Designing a nanobody against ZapA, one candidate at a time

Target, cell division protein ZapA (possibly one domain of it) from an unclassified betaproteobacterium: MGVRFKVVIGEQVYAIEVPEELLREAAEFHAKLDRDMDRGWQMGRQFVDRPDPLQRCQVVADKLLTSIIHDNQATAMLMAGYIAQRMPGAIGVDIDTSGEMQNTELLYA
Starting binder, a 115-residue nanobody: QVQLVESGGALVQPGGSLRLSCAASGFTGPPAYTRWYRQAPGKEREWVAGMFSLLGSRSYEDSVKGRFTISRDDARNTVYLQMNSLKPEDTAVYYCNVINWRDYWGQGTQVTVSS

This is the structural model for those sequences.
């Protein structure tokens, strides 16, 4: 029950379990992320006035990267949940580590 | 050496109450997501309740809503399942599960609801 979301960081592969129930629990938090991004977001060197759904997942994937680096599983689950719910069909993400978050790619089966 | 130890399982009459405990040790900090599962004889293990530490949220399987409550004592690193208005169909082995990058499981504690 739930999704095992794949995260690729360079040669490292992580699996983050996202319980189905967490998606319901996190709905308000995920909506707040969207409201924050509605005002525009600095994506690397480019300010994006209103990121589209893929760009929002790239912003969230950067937060996911940070959470993994800092061993913050709770935040990682929350961020992976966002991507899994907003981009159904995605099974994971390959996260850019060079500072160009728009290079981050969603992974599909 | 991560350990989860369930306790509190017992034989109880229908309508009774029990509180299960899951004591966690060997983790650095509170686990991100704690769950209770149960497995009746001849059935698949089923999710019962969950608690997400970051948001403080609780969730329950429909058949236990209003009867069961998950809670946590952070000082003791222990999660509880308060079970009220118990029914014969609640008879099962109850398992504590923790997600902390990987799944960790306890040994289970038997709950039997019978006259």
């Amino acid at each position: 029950m739930g999704v095992r979301f794949k995260v690729v960081i360079g040669e490292q592969v992580y699996a983050i379990e996202v319980p189905e129930e967490l998606l319901r629990e996190a709905a308000e938090f995920h909506a707040k992320l969207d409201r924050d991004m509605d005002r525009g977001w600095q994506m690397g060197r480019q300010f994006v006035d209103r990121p589209d759904p893929l760009q929002r997942c790239q912003v969230v994937a950067d937060k996911l990267l940070t959470s993994i680096i800092h061993d913050n599983q709770a935040t990682a689950m929350l961020m992976a949940g966002y991507i899994a719910q907003r981009m159904p069909g995605a099974i994971g993400v390959d996260i850019d580590t060079s500072g160009e978050m728009q290079n981050t790619e969603l992974l599909y089966a | 050496q991560v350990q989860l130890v369930e306790s509190g399982g017992a034989l109880v009459q229908p309508g009774g109450s029990l509180r299960l405990s899951c004591a966690a040790s060997g983790f650095t900090g509170p686990p991100a997501y704690t769950r209770w599962y149960r497995q009746a004889p001849g059935k698949e293990r089923e999710w019962v309740a969950g608690m997400f530490s970051l948001l403080g949220s609780r969730s329950y399987e429909d058949s236990v809503k209003g009867r069961f409550t998950i809670s946590r004592d952070d000082a003791r690193n222990t999660v509880y399942l308060q079970m009220n208005s118990l029914k014969p169909e609640d008879t099962a082995v109850y398992y504590c599960n923790v997600i902390n990058w990987r799944d960790y499981w306890g040994q289970g504690t038997q709950v039997t609801v019978s006259s």

ZapA is a bacterial protein that helps organise the FtsZ ring at the site of cell division. Every structure and every change in binding described here is computed by a model, not measured in a laboratory. Residues are numbered sequentially along each chain, not by an antibody scheme.

The site combines acidic and greasy surface. Target helices supply Glu21, Leu22, Glu25, Ala26, Ile68, Gln73, Ala74, Ala76, Met77 and Leu78; a strand adds Glu17, and loops add Pro19, Asp71 and Asn72. In the starting nanobody, CDR1 contributes Ala32, Tyr33 and Arg35, CDR2 contributes Phe52, Leu54 and Leu55, and CDR3 contributes Ile99 and Trp101. The binder's Asp103 sits close to the target's Glu17, acid facing acid. This nanobody is the first current lead, and each candidate is compared with the lead of its moment.

1. What happens when Y33F, R35Y and R58D are made together? In CDR1, Tyr33 packs against the target's Pro19, Leu22, Glu25 and Met77 and hydrogen-bonds to Glu25, while Arg35 forms a salt bridge with Glu17. Arg58, in CDR2, has no steady contact. Result: the candidate is a far poorer predicted binder, and the lead stays. None of the three new side chains can be placed with confidence. Trading two positive charges for a neutral residue and an acid probably suits this acidic surface badly, though the mutations cannot be separated.

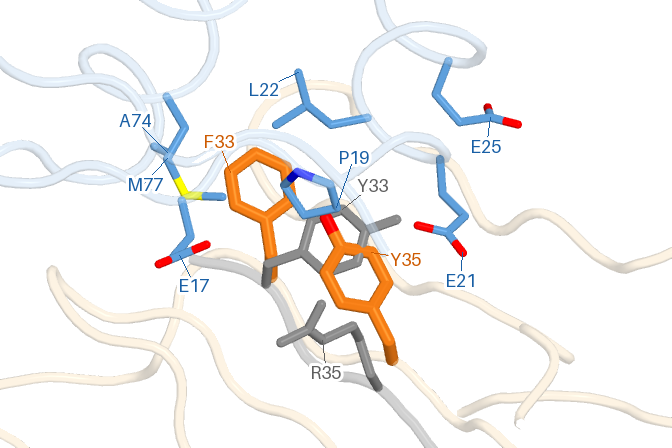
Y33F and R35Y near target residues Glu17, Pro19, Glu21, Leu22, Glu25, Ala74 and Met77; old side chains are gray, new ones orange and the target's blue. Each close-up shows one of several predicted models, with close polar atoms joined by dashes; the text follows the consensus of the predictions, so the two can differ.

2. Can G29S and S59H add useful contacts? Gly29, in CDR1, touches nothing steadily; Ser59, in CDR2, hydrogen-bonds to the target's Glu25. Result: predicted binding is greatly reduced, so neither mutation is kept. Ser29 only grazes Asp71, while His59 packs on Glu21 and Glu25. Tyr33 shifts its hydrogen bond from Glu25 to Glu21 and leaves Leu22. These contacts do not clearly explain so large a drop.

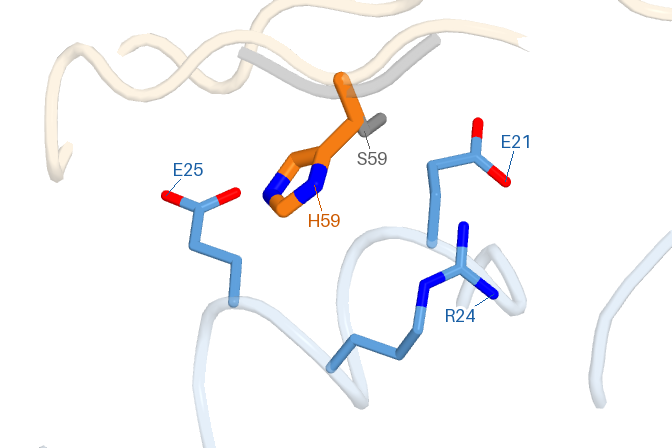
S59H beside target residues Glu21, Arg24 and Glu25.

3. What if G29S is combined with G50R and I99L? Gly29 and Gly50, in CDR1 and CDR2, make no steady contact, and Ile99, in CDR3, packs on the target's Glu17, Pro19 and Met77. Result: this candidate is expected to enhance affinity and becomes the current lead, carrying all three mutations. Ser29 now hydrogen-bonds to Asp71, Arg50 forms a salt bridge with Glu21, and Leu99 packs on Gln73. Tyr33 again gives up Leu22 and Glu25. A positive charge opposite an acid is a likely contributor, but the mutations arrived together.

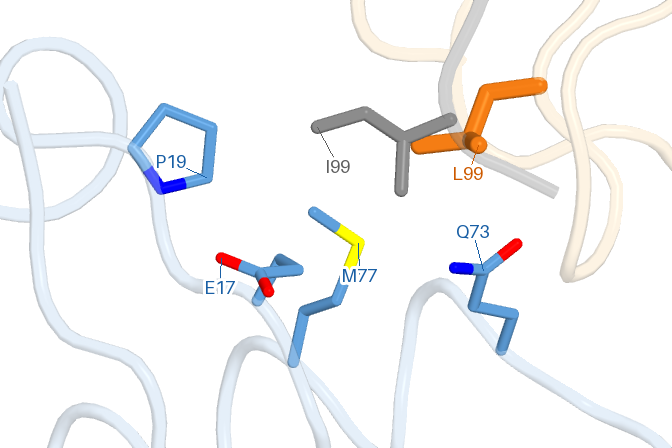
I99L near target residues Glu17, Pro19, Gln73 and Met77.

4. Do L55I and L99F fit the greasy parts of the site? In the current lead, Leu55 of CDR2 packs on the target's Ala26 and Leu78, and Leu99 packs on Gln73. Result: the candidate scores far below the lead in predicted binding, and the lead is unchanged. Yet both new side chains touch more: Ile55 adds Glu25 and Phe29, and Phe99 adds Glu17 and Met77. Elsewhere, Ser29 loses Asp71 and Ala32 loses Gln73. The losses may matter, but the contacts do not settle the reason.

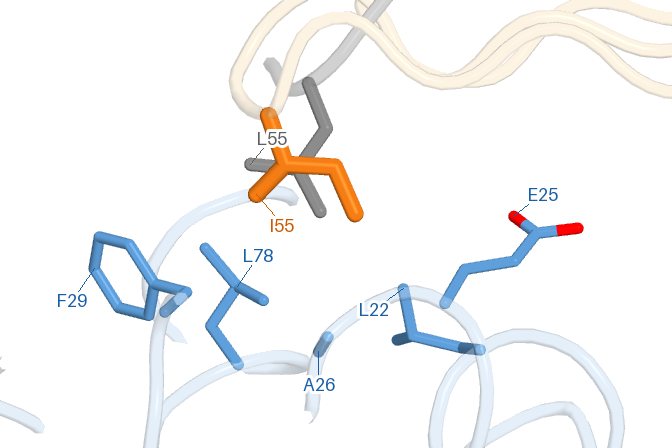
L55I near target residues Leu22, Glu25, Ala26, Phe29 and Leu78.

5. What does N100G do on its own? Asn100 lies in CDR3 beside Trp101 and, in the current lead, makes only marginal contact with the target's Gln73. Result: predicted binding is improved, and N100G joins the current lead. Gly100 touches Gln73 just as lightly, so the differences lie elsewhere: Thr28 gains a hydrogen bond to Asp71, Ala32 reaches Met77 and Tyr33 regains Leu22, while Arg50 loses its salt bridge with Glu21. A plausible reading is that a smaller residue relieves crowding here.

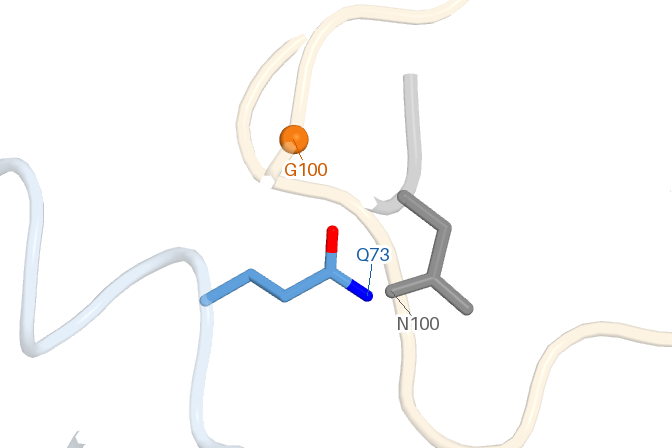
N100G beside target residue Gln73.

6. How does the lead respond to T28N, S59G and L99I? Thr28, in CDR1, hydrogen-bonds to the target's Asp71, Ser59 hydrogen-bonds to Glu25, and Leu99 packs on Glu17, Pro19 and Met77. Result: the combination is expected to reduce affinity, and the lead remains. Asn28 keeps its hydrogen bond, Gly59 has no steady contact, and Ile99 loses Pro19. Leu55 also loses Leu78. Glycine has no side chain to replace serine's hydrogen bond, which may contribute, but no single mutation can be blamed.

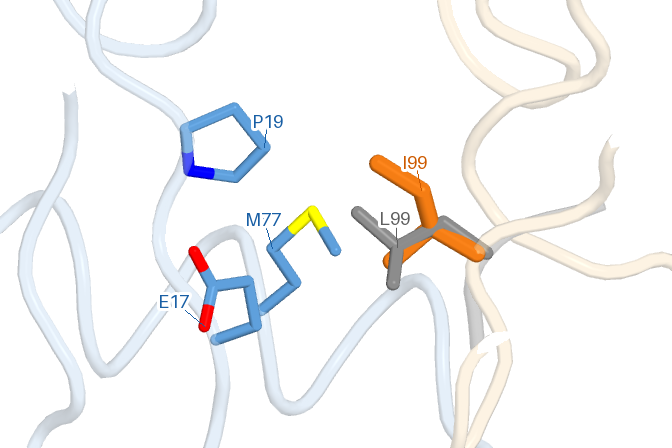
L99I near target residues Glu17, Pro19 and Met77.

7. Is histidine a useful replacement when S59H is made alone? Ser59 hydrogen-bonds to the target's Glu25 in the current lead. Result: predicted binding is essentially unchanged, and the lead keeps Ser59. His59 retains a hydrogen bond to Glu25 and packs on it as well. Both side chains are polar, which probably explains why either is accepted; the added packing brings no predicted gain.

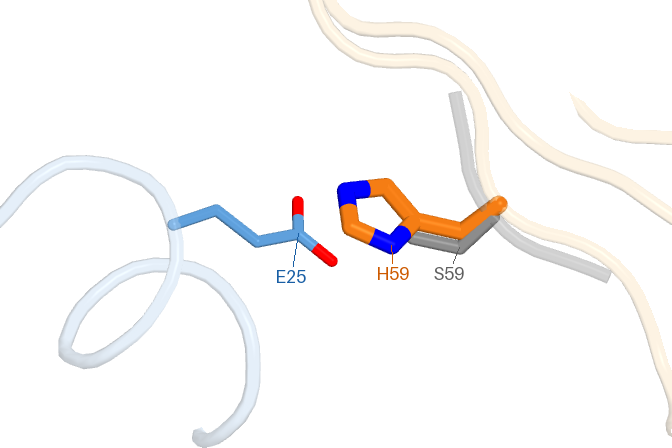
S59H beside target residue Glu25.

8. What follows from P31R, S57T and W101M? Pro31 of CDR1 and Ser57 of CDR2 just brush the target's Gln73 and Glu25. Trp101, in CDR3, packs on Ile16, Ile68, Asp71, Asn72, Gln73 and Ala76 and hydrogen-bonds to Asp71. Result: this is a much poorer predicted binder, and the lead holds. Met101 keeps Ile16, Ile68 and Gln73 but loses the other partners. Thr57 gains a hydrogen bond to Glu25, Arg31 only skims Ala74, and Tyr33 loses Glu25. Methionine lacks tryptophan's broad aromatic surface, a likely part of the cost of this combination.

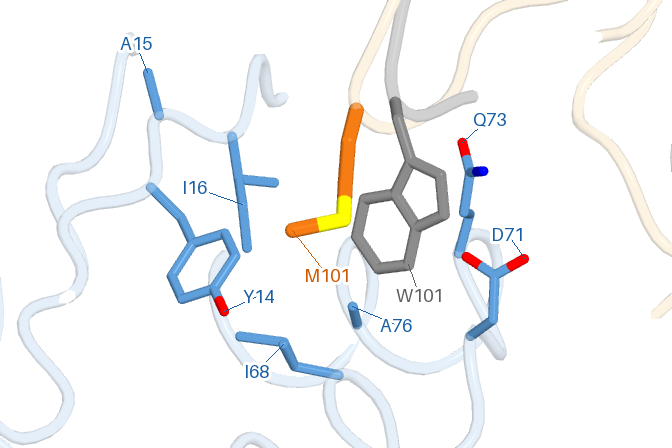
W101M near target residues Tyr14, Ala15, Ile16, Ile68, Asp71, Gln73 and Ala76.

9. Can the same region take T28Y, S29N and W101L? Thr28 hydrogen-bonds to the target's Asp71, Ser29's side chain hydrogen-bonds to the backbone of Asp71, and Trp101 has the broad contacts just described. Result: the predicted loss of affinity is large, and nothing is carried forward. The model cannot confidently position any of the three replacements. Leucine is smaller than tryptophan and cannot hydrogen-bond through its side chain, which may contribute, but the two CDR1 mutations are equally open to suspicion.

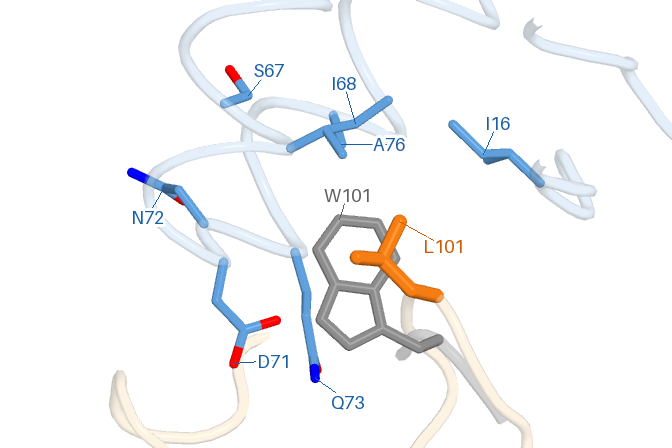
W101L near target residues Ile16, Ser67, Ile68, Asp71, Asn72, Gln73 and Ala76.

10. What do A32K, Y33T and L54F do together? Ala32 packs on the target's Ala74 and Met77. Tyr33 packs on Pro19, Leu22, Glu25 and Met77 and hydrogen-bonds to Glu25. Leu54, in CDR2, packs on Ala74, Thr75 and Leu78. Result: predicted binding falls sharply, leaving the lead as it was. None of the new side chains has a reliable modelled position. Placing lysine's charge against greasy Ala74 and Met77 is one likely problem, but three changes are entangled here.

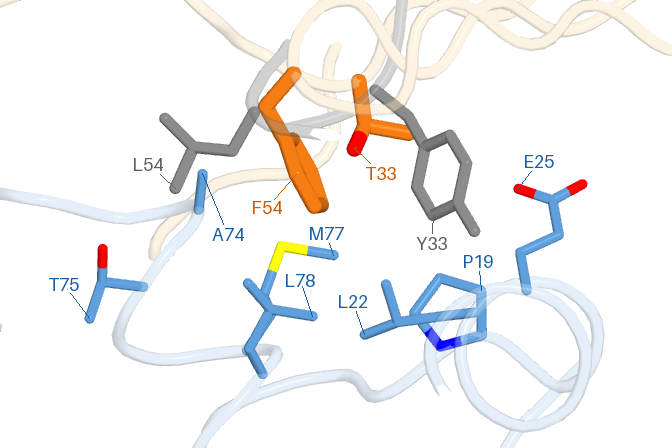
Y33T and L54F near target residues Pro19, Leu22, Glu25, Ala74, Thr75, Met77 and Leu78.

11. How much does the side chain at position 55 matter, tested by L55G? Leu55 packs on the target's Glu25, Ala26, Phe29 and Leu78. Result: the candidate scores far below the lead in predicted binding and is set aside. Gly55 makes no steady contact. With only one mutation, the loss belongs to this position, and the probable reason is simple: glycine has no greasy side chain to cover this surface.

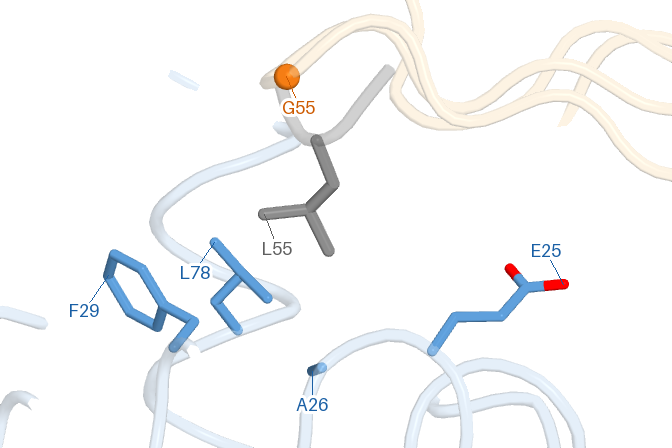
L55G near target residues Glu25, Ala26, Phe29 and Leu78.

12. Could G100H turn a light contact into a stronger one? Gly100, in CDR3, barely meets the target's Gln73. Result: affinity is expected to drop greatly, and Gly100 stays. His100 makes only slight contact with Asp71 and Gln73, while Tyr33 no longer packs on Glu25. Histidine is much larger than glycine, so crowding in this part of CDR3 is a reasonable inference.

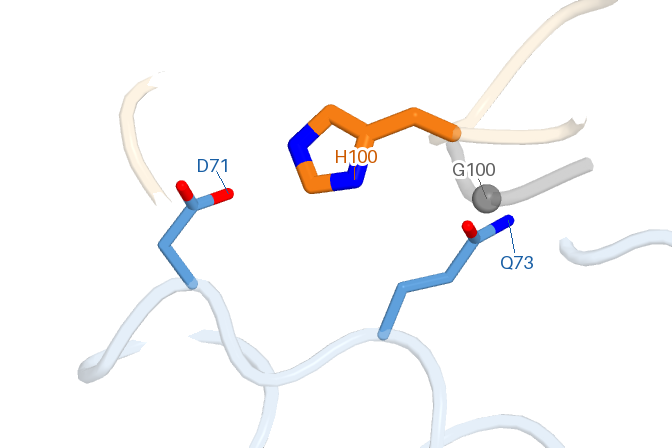
G100H near target residues Asp71 and Gln73.

13. What is the effect of S29K, P30G and Y33F in CDR1? Ser29's side chain hydrogen-bonds to the backbone of the target's Asp71, Pro30 grazes Ala74, and Tyr33 packs on Pro19, Leu22, Glu25 and Met77 with a hydrogen bond to Glu25. Result: a far poorer predicted binder, so the lead is retained. Lys29 packs on Asn72 instead, and Gly30 has no steady contact. Phe33 keeps Pro19 and Met77 and adds Glu21, but loses Leu22 and Glu25. Phenylalanine lacks tyrosine's hydroxyl, which may explain part of the fall.

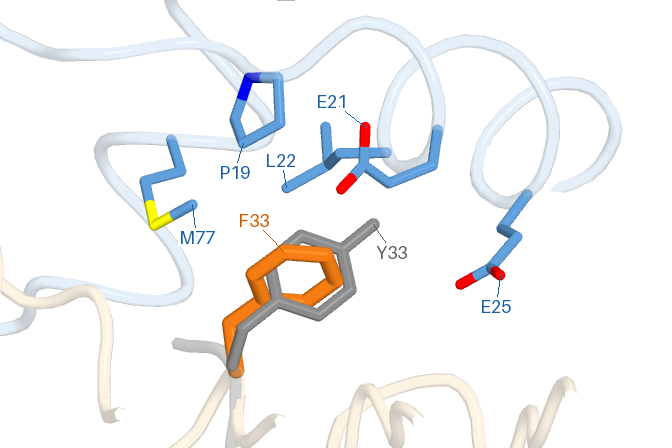
Y33F near target residues Pro19, Glu21, Leu22, Glu25 and Met77.

14. Does L99Y improve the CDR3 contact? Leu99 packs on the target's Glu17, Pro19 and Met77. Result: predicted binding is reduced, and Leu99 remains. Tyr99 packs on the same three residues, and the backbone of Pro30 gains a hydrogen bond to Gln73, but Trp101 loses Ile68. Tyrosine's extra bulk may disturb its neighbour; the contacts at position 99 itself show no deficit.

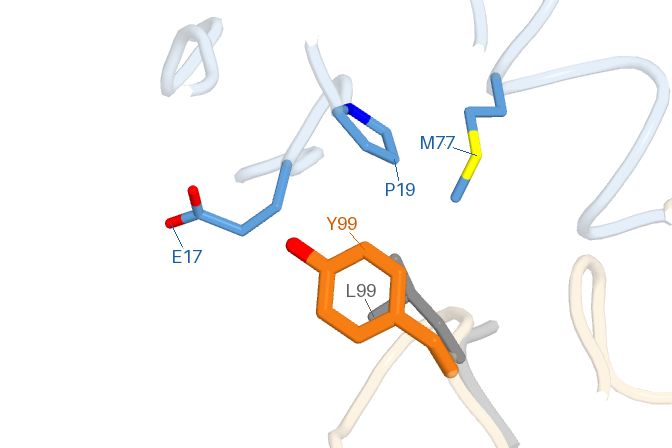
L99Y near target residues Glu17, Pro19 and Met77.

15. Is there room for A32F and F52W? Ala32 packs on the target's Ala74 and Met77, and Phe52, in CDR2, packs on Leu22, Ala74 and Leu78. Result: the pair is predicted to cost a great deal of affinity, and the lead stands. Phe32 adds Gln73; Trp52 gains Met77 but loses Ala74. Tyr33 moves to Glu21, giving up Leu22 and Glu25. The added bulk may crowd the interface, though the two mutations cannot be told apart.

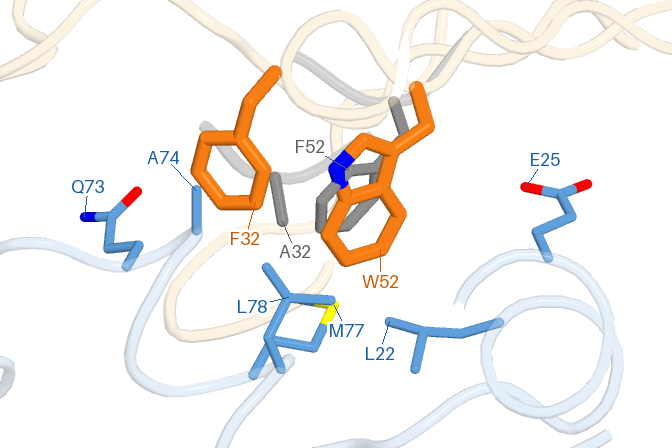
F52W and A32F near target residues Leu22, Glu25, Gln73, Ala74, Met77 and Leu78.

16. What happens with P30S and R50G? Pro30 only lightly contacts the target's Ala74. Arg50, in CDR2, packs on Glu21 and forms a salt bridge with Glu25, although the target's Arg24 is a like charge nearby. Result: the candidate is a much poorer predicted binder, and neither mutation is kept. Ser30 and Gly50 make no steady contact, and Ser29 loses its hydrogen bond to Asp71. Losing a positive charge that faces two acids is a likely factor, but P30S was present too.

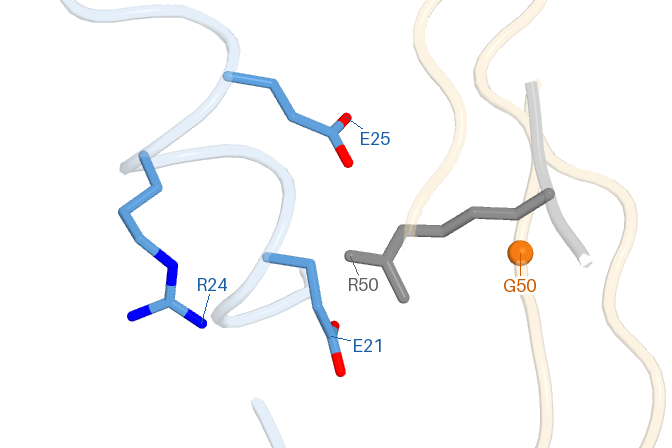
R50G near target residues Glu21, Arg24 and Glu25.

17. Can a smaller polar residue serve at position 33, as in Y33N? Tyr33 packs on the target's Pro19, Leu22, Glu25 and Met77 and hydrogen-bonds to Glu25. Result: a large loss of affinity is predicted, and Tyr33 stays. Asn33 scarcely reaches Pro19 and Glu21, even though Arg50 gains a salt bridge with Glu21. This single change implicates the position directly; asparagine probably has too little surface and no aromatic ring to cover the greasy residues.

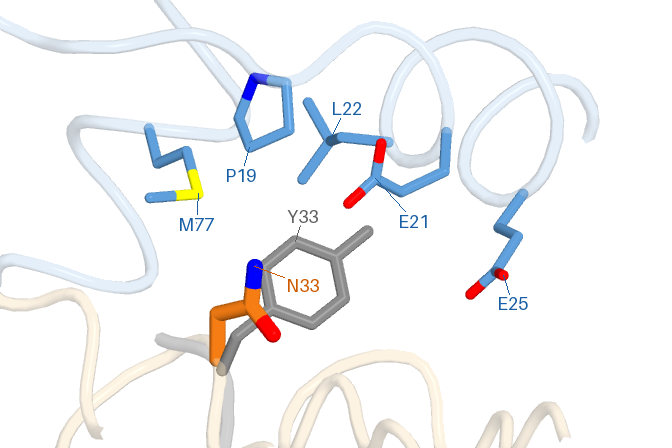
Y33N near target residues Pro19, Glu21, Leu22, Glu25 and Met77.

18. What does S59H do when joined by D103S? Ser59 hydrogen-bonds to the target's Glu25. Asp103, in CDR3, has no steady contact in the current lead, although it began near Glu17. Result: predicted binding is improved, and both mutations enter the lead. His59 packs on Glu25 without the hydrogen bond, Ser103 has no steady contact, and Pro30's backbone gains a hydrogen bond to Gln73. Since S59H alone made no difference, the gain points to D103S or to the pair; removing a negative charge near an acidic surface is a plausible reason.

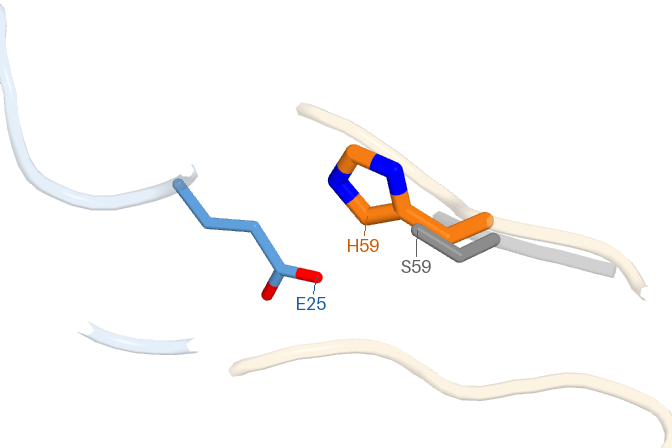
S59H beside target residue Glu25.

Final design, the overall best: QVQLVESGGALVQPGGSLRLSCAASGFTSPPAYTRWYRQAPGKEREWVARMFSLLGSRHYEDSVKGRFTISRDDARNTVYLQMNSLKPEDTAVYYCNVLGWRSYWGQGTQVTVSS

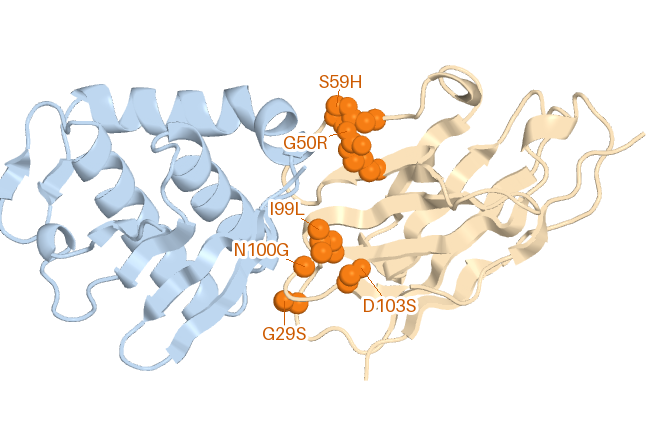
The whole final complex, with the target pale blue, the binder pale orange and the side chains that differ from the start shown as orange spheres.

It carries G29S, G50R, S59H, I99L, N100G and D103S, and is a far better predicted binder than the starting nanobody.

What does this target want from a binder? The predictions favor an aromatic side chain with a hydroxyl at position 33, where tyrosine covers Pro19, Leu22 and Met77 and hydrogen-bonds to Glu25. Asparagine fails there alone; phenylalanine and threonine fail only in company. Leucine at 55 is similarly important: glycine alone is costly, while isoleucine was tested only in a losing pair. Tryptophan at 101 spans Ile16, Ile68 and Ala76 and hydrogen-bonds to Asp71, and both smaller replacements appear in much poorer combinations.

At 99, leucine is the favored greasy residue. Tyrosine alone is worse, and the evidence against isoleucine and phenylalanine is mixed with other changes. Position 100 favors something small: glycine improves on asparagine, and histidine is poor.

The acids Glu21 and Glu25 seem to favor positive charge, supplied by Arg50 and Arg35, though neither arginine was tested alone. Position 59 accepts serine or histidine. Serine at 29 can hydrogen-bond to Asp71, but its own effect is never isolated. The things to avoid are added negative charge near the acids, bulk at position 100 and lost side-chain cover at 33 or 55. Extra contacts alone are no guarantee of better predicted binding.